The target is a DksA C4-type domain-containing protein, or possibly one domain of it, and the binder is a nanobody.

Target sequence: MMSELEQLKEDICMKSFGRSRNLALAAGQCVKCGTYDLDFRDEPSQREYKLTVWCQSCQDDFFGLGSDGEIAWEEDED

Starting nanobody sequence: QVQLQESGGGLVQAGGSLRLSCAASGSILRFPMVGWYRQAPGKQREFVAISFFGHVDQAGSVKGRFTISRDNAKNTVYLQMNSLEPEDTAVYYCNVARYNEEYWGQGTQVTVSA

Modelled complex:
Amino acid sequence: MMSELEQLKEDICMKSFGRSRNLALAAGQCVKCGTYDLDFRDEPSQREYKLTVWCQSCQDDFFGLGSDGEIAWEEDED
Amino acid sequence: QVQLQESGGGLVQAGGSLRLSCAASGSILRFPMVGWYRQAPGKQREFVAISFFGHVDQAGSVKGRFTISRDNAKNTVYLQMNSLEPEDTAVYYCNVARYNEEYWGQGTQVTVSA
């Protein structure tokens, strides 16, 4: 049985990306862009997929990282 | 490594409003999941509100009454609580997650009198 929190994550993904988070996770798919190409740079990125269900590229966009995993031009706030 | 501190709780009459704050020692903007939970005496901790990918929603029991938001300049997450009812009485906790790791604050007491 899916908890209320898990249902809201599903609902948010459906509204935001037009894609089921649960089905994308089960299929090895990025919930945001839809790619099945899930090649992760490192172990933290693999863990992040379990939370956000995003491929490496979508994670990089959110965290402000370049393709090499380094902080891109956009500054992070401390 | 991330420290969270809630504040803004207190005693309020039914129908009143409170704004809770959650100050972070690191940047809260880099967390895909930010949320608020609550725990009343003798009950299990329950979900209240979430910001997931920057999109917000609330538990059904507080829908339309509670709103989660952020202030980037202050590195702070808020929970605006309106139309408070006695059943909202609880300790409220903020929570953040990234890389599938969660961080919790110490909690702030909210008491709503009839």

Residues are numbered sequentially along each chain, not by an antibody scheme. The site is mostly helical and includes target residues E4 to R21, P44 to W54, and F62 to L65. All structures and effects come from computation, not from experiment. Each design is built on and compared with the template, the best design up to that point.

## Design 1: Y99I

Y99 in the binder's CDR3 rests against target P44, E48 and F63, and its backbone hydrogen-bonds to R47 and E48. With Y99I, the binder is predicted to bind far less readily, and the template stays. No reliable complex is obtained. A short, branched side chain may neither replace the ring nor support those backbone bonds.

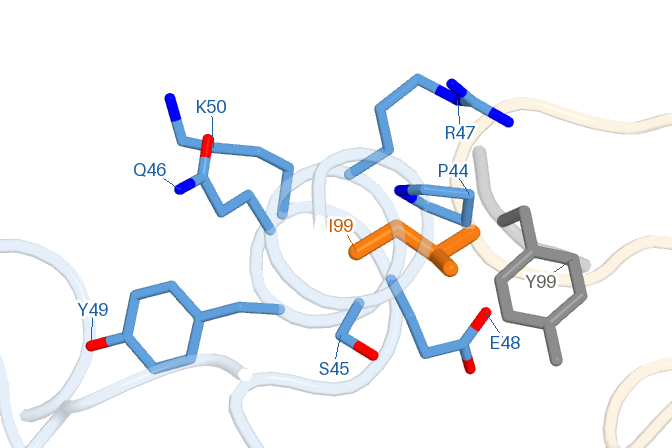
Y99I laid onto the earlier design's pose near target P44, R47 and E48, with the old side chain gray, the new one orange and target residues blue. These views use one predicted model apiece and draw its polar contacts as dashes; some don't hold up in repeat predictions, and the text doesn't count them.

## Design 2: F53L

F53 in CDR2 contacts target F17, T52 and W54. Following F53L, the binder is expected to bind more tightly, and this becomes the template. Leucine keeps the same partners, while binder R30 gains target F62 and binder M33 gains L5 and K9. A smaller hydrophobic group probably lets neighboring residues settle closer.

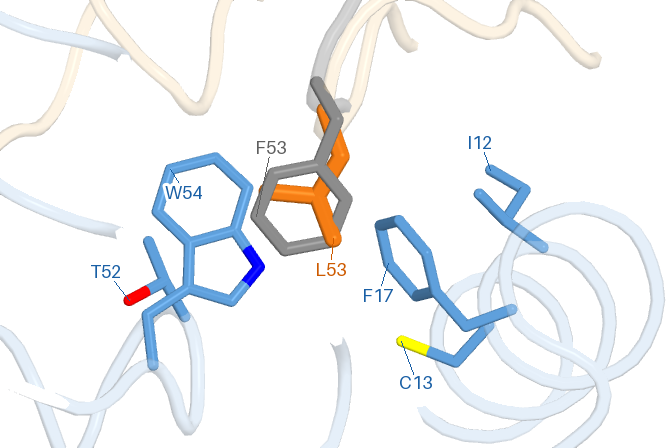
F53L beside target F17, T52 and W54.

## Design 3: I50V/A97V

I50 in CDR2 touches target L5, and A97 in CDR3 only grazes L51. According to the prediction, I50V/A97V makes the binder better at holding the target, so both mutations are carried forward. V50 retains L5, and V97 now packs against target L51, as do binder P32 and F52. Fuller burial of that leucine is a plausible cause, although neither mutation is tested alone.

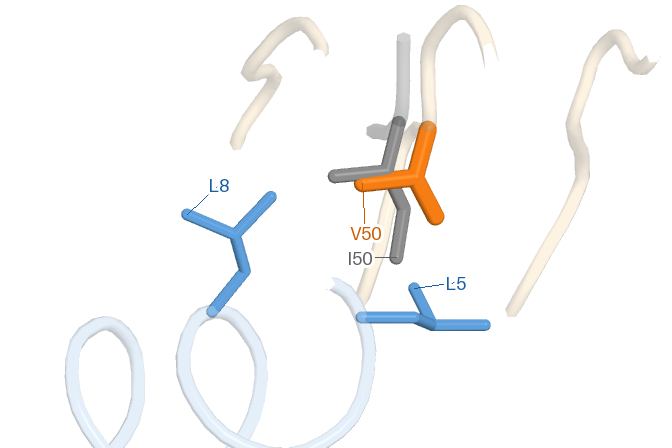
I50V beside target L5 and L8.

## Design 4: L53S/G54P

Binder L53 sits against target F17, T52 and W54, while G54 has no stable partner. In predicted binding, L53S/G54P underperforms the template and is dropped. S53 touches W54 and F62, and P54 reaches S16 and F17. The binder's framework loses its F47 contact with target L5 and its G60 hydrogen bond to E4. Lost hydrophobic bulk or a stiffer loop could be responsible.

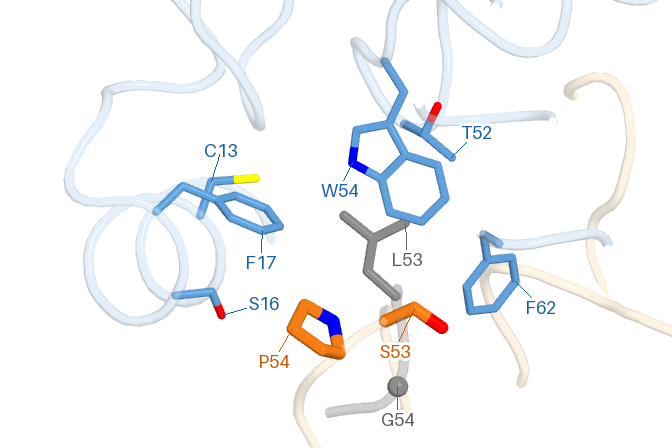
L53S/G54P near target S16, F17, W54 and F62.

## Design 5: R30L

R30 in CDR1 lies against target F62 and F63 and hydrogen-bonds to the F62 backbone. The likely effect of R30L is that binding gets neither stronger nor weaker, so the template stays. L30 touches only F63, which suggests that the charge and hydrogen bond are dispensable.

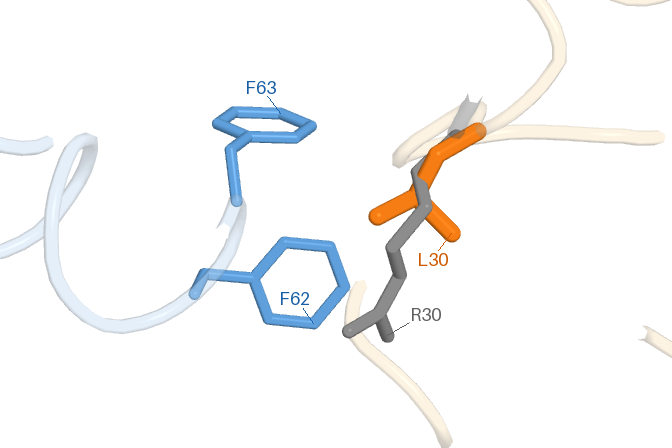
R30L beside target F62 and F63.

## Design 6: V50L/G54S

Binder V50 contacts target L5, and G54 has no lasting contact. The computed verdict on V50L/G54S is a loss, and it is discarded. L50 reaches both L5 and L8 and S54 brushes F62, but binder H55 no longer packs against target S16. Leucine may fit less well, or the loop may need glycine's flexibility, as design 4 also hints.

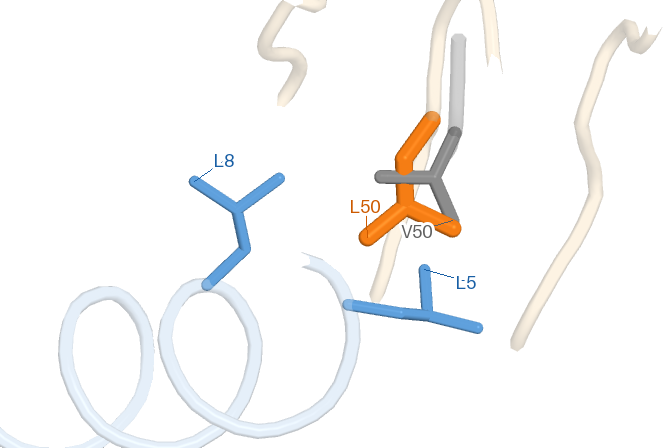
V50L beside target L5 and L8.

## Design 7: P32W/A59Y

P32 in CDR1 meets target L51, T52 and F63, while A59 in CDR2 skims E4. With P32W/A59Y, the binder is predicted to bind far less readily, and the template stays. W32 adds target E48, W54, Q59 and F62, with a hydrogen bond to E48, and Y59 reaches L8. However, binder M33, F47 and D57 lose target L51, E4 and L8, respectively. Either new ring may push its neighbors away from the surface.

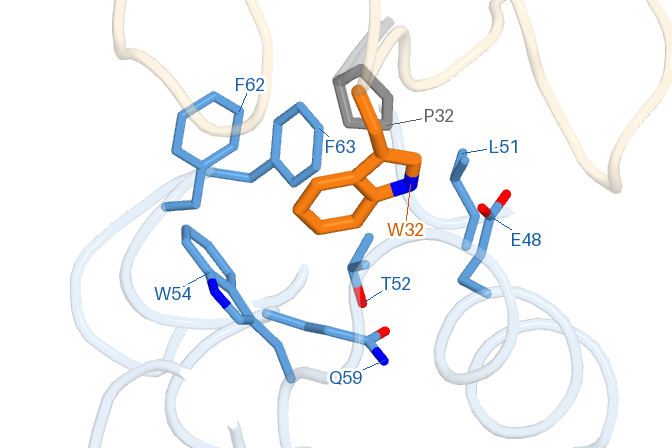
P32W among target E48, L51, T52, W54, F62 and F63.

## Design 8: L53M/N100L

Binder L53 touches target F17, T52 and W54, and N100 in CDR3 touches R47 and L51. Following L53M/N100L, the binder is expected to bind less tightly, so neither mutation is kept. M53 trades F17 for F62, and L100 adds K50. Losing F17, as S53 also does, may matter, but leucine beside the charged R47 and K50 could equally be the cost.

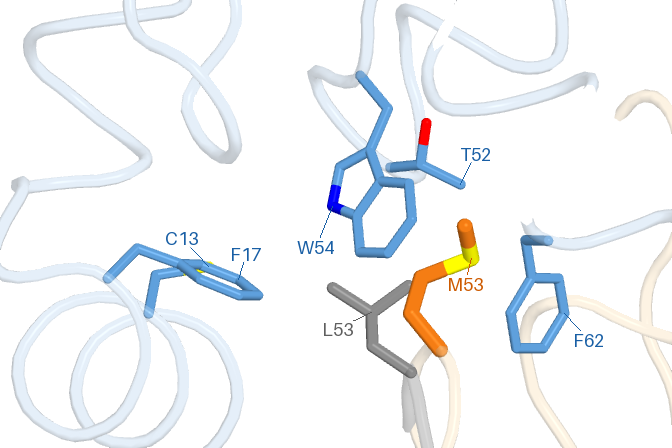
L53M near target F17, T52, W54 and F62.

## Design 9: H55S

H55 in CDR2 contacts target I12 and S16 and hydrogen-bonds to S16. According to the prediction, H55S leaves the binder about as good at holding the target, and the template stays. S55 keeps only I12, and binder M33 loses target L51. The bond to S16 appears to contribute little.

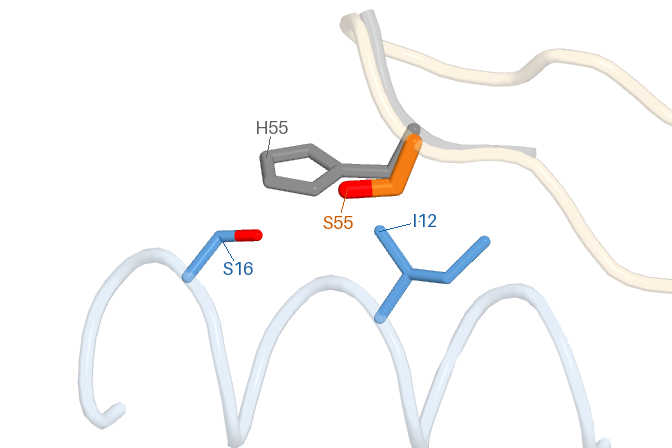
H55S beside target I12 and S16.

## Design 10: P32Y/V97L

Binder P32 and V97 both touch target L51, and P32 also meets T52 and F63. In predicted binding, P32Y/V97L falls far below the template and is dropped. L97 keeps L51, while Y32 leaves it, spreads toward E48, W54 and F62, and hydrogen-bonds to the Q59 backbone. Binder F47 and V50 lose target L5, and binder G60 loses its bond to E4. As in design 7, added bulk may displace the binder from the target's first helix.

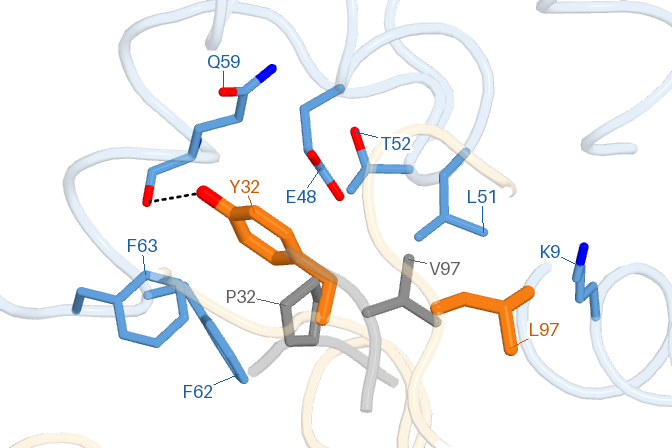
P32Y/V97L near target E48, L51, Q59 and F63.

## Design 11: L29S/N100G

L29 in CDR1 has no consistent partner, while binder N100 contacts target R47 and L51. The likely effect of L29S/N100G is little change in binding, and the template stays. S29 only brushes F62, G100 only brushes R47 and E48, and a few contacts lapse elsewhere. Neither original side chain seems essential.

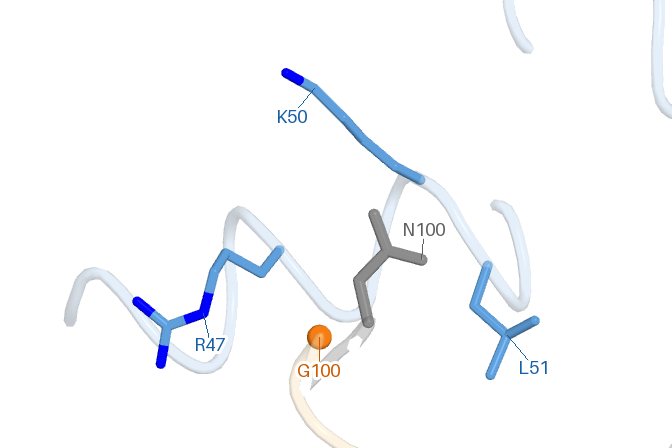
N100G near target R47, K50 and L51.

## Design 12: P32K

Binder P32 lies against target L51, T52 and F63. The computed verdict on P32K is neutral, and it is not adopted. K32 forms a salt bridge with E48 and a hydrogen bond to the Q59 backbone, but gives up L51 and F63. These changes may cancel. A long, flexible side chain is tolerated here, so any difficulty with aromatic residues probably lies in their rigid breadth.

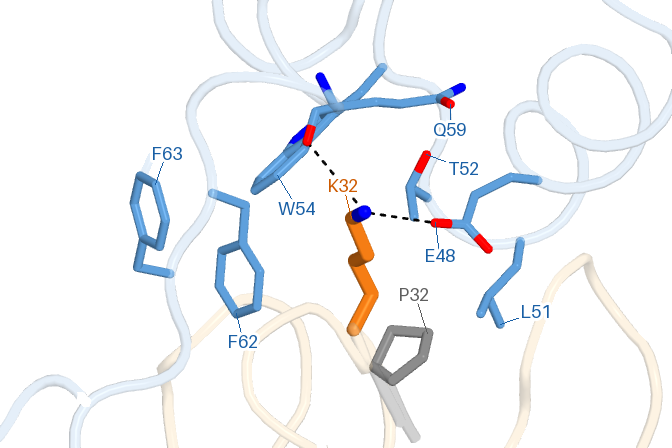
P32K near target E48, T52, W54 and Q59.

## Design 13: D57V/A59R

D57 in CDR2 rests on target L8, and binder A59 is marginally in contact with E4. With D57V/A59R, the binder is predicted to bind less readily, so the template stays. V57 keeps L8 and R59 forms a salt bridge with E4, but binder G60 loses its backbone bond to E4 and binder M33 loses L51. The new charge pair may not repay these losses.

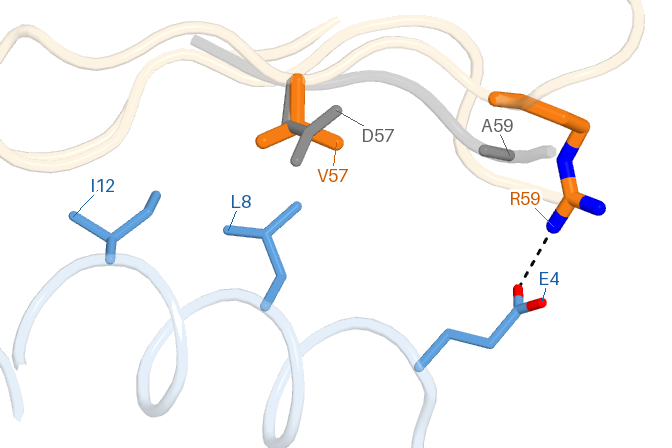
D57V/A59R near target E4, L8 and I12.

## Design 14: F52G/R98K

F52 in CDR2 spans target K9, I12, R21 and L51. R98 in CDR3 forms a salt bridge with target E48 and touches F63. Following F52G/R98K, the binder is expected to bind far less tightly, and the pair is discarded. The modelled complex is too uncertain to assign contacts. Removing a ring that links several helices is the likelier cause, since lysine keeps the charge, but the effects are not separated.

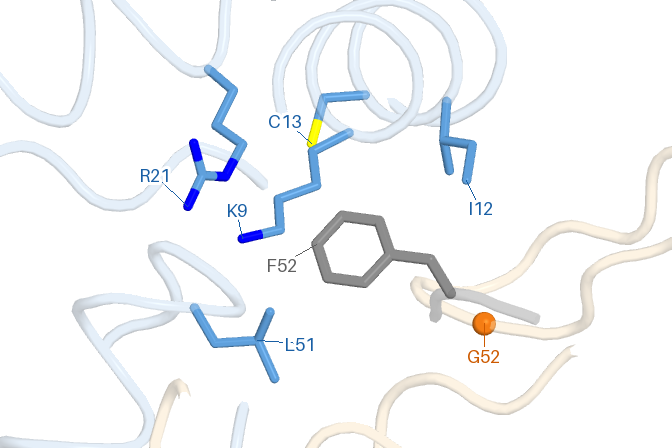
F52G among target K9, I12, R21 and L51.

## Design 15: V50I/N100P

Binder V50 contacts target L5, and N100 contacts R47 and L51. According to the prediction, V50I/N100P makes the binder much worse at holding the target, and the template stays. I50 still touches L5, but P100 moves to target P44, while binder Y99 shifts from P44 toward R47 and L51. Since glycine is tolerated at 100 in design 11, proline may be distorting the CDR3 backbone, though the return to I50 could contribute.

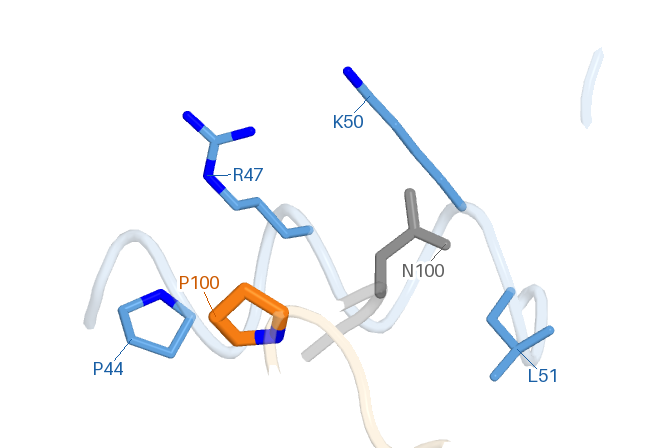
N100P near target P44, R47 and L51.

## Design 16: R30L/H55A

Binder R30 contacts target F62 and F63, and H55 contacts I12 and S16, each making a hydrogen bond. In predicted binding, R30L/H55A outperforms the template and replaces it. L30 keeps F63, A55 keeps I12, and binder P32 loses target L51. The contacts do not explain the gain, though nonpolar groups may cost less to bury against these hydrophobic residues. R30L alone is neutral, so H55A or the combination is probably responsible.

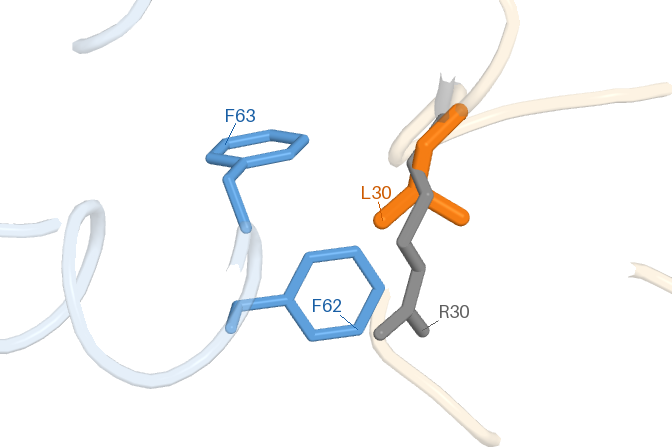
R30L beside target F62 and F63.

## Final design

The best design is design 16, which carries R30L/I50V/F53L/H55A/A97V. It is predicted to bind far better than the starting nanobody, and its interface is modelled with confidence.

Final sequence: QVQLQESGGGLVQAGGSLRLSCAASGSILLFPMVGWYRQAPGKQREFVAVSFLGAVDQAGSVKGRFTISRDNAKNTVYLQMNSLEPEDTAVYYCNVVRYNEEYWGQGTQVTVSA

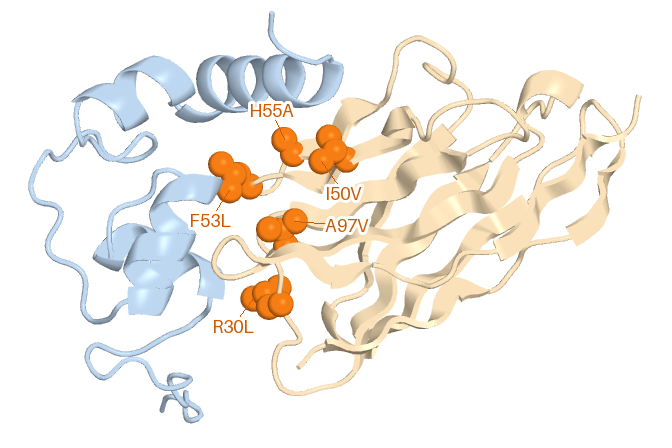
The final complex, with the target pale blue, the binder pale orange and side chains that differ from the start as orange spheres.

## What the target wants from a binder

The predictions favor keeping binder Y99 against target P44, with its backbone bonded to R47 and E48, and binder F52 across K9, I12, R21 and L51. Binder R98 and E101 supply complementary charges to target E48 and R47, although their individual value is untested. Binder F47, V50, D57 and G60 hold the target's first helix at E4, L5 and L8, and several poorer designs loosen this grip.

Elsewhere, compact nonpolar side chains are favored: binder L53 against target F17, T52 and W54, V97 against L51, V50 against L5, A55 against I12, and L30 against F63. Only L53 is shown to help on its own.

The predictions disfavor isoleucine at binder position 99. On the evidence of paired mutations, they also argue against aromatic rings at 32, large residues at 59, replacing G54, removing the ring at 52, and proline at 100. Added hydrogen bonds or salt bridges bring no predicted gain in these designs, where they come with lost contacts elsewhere.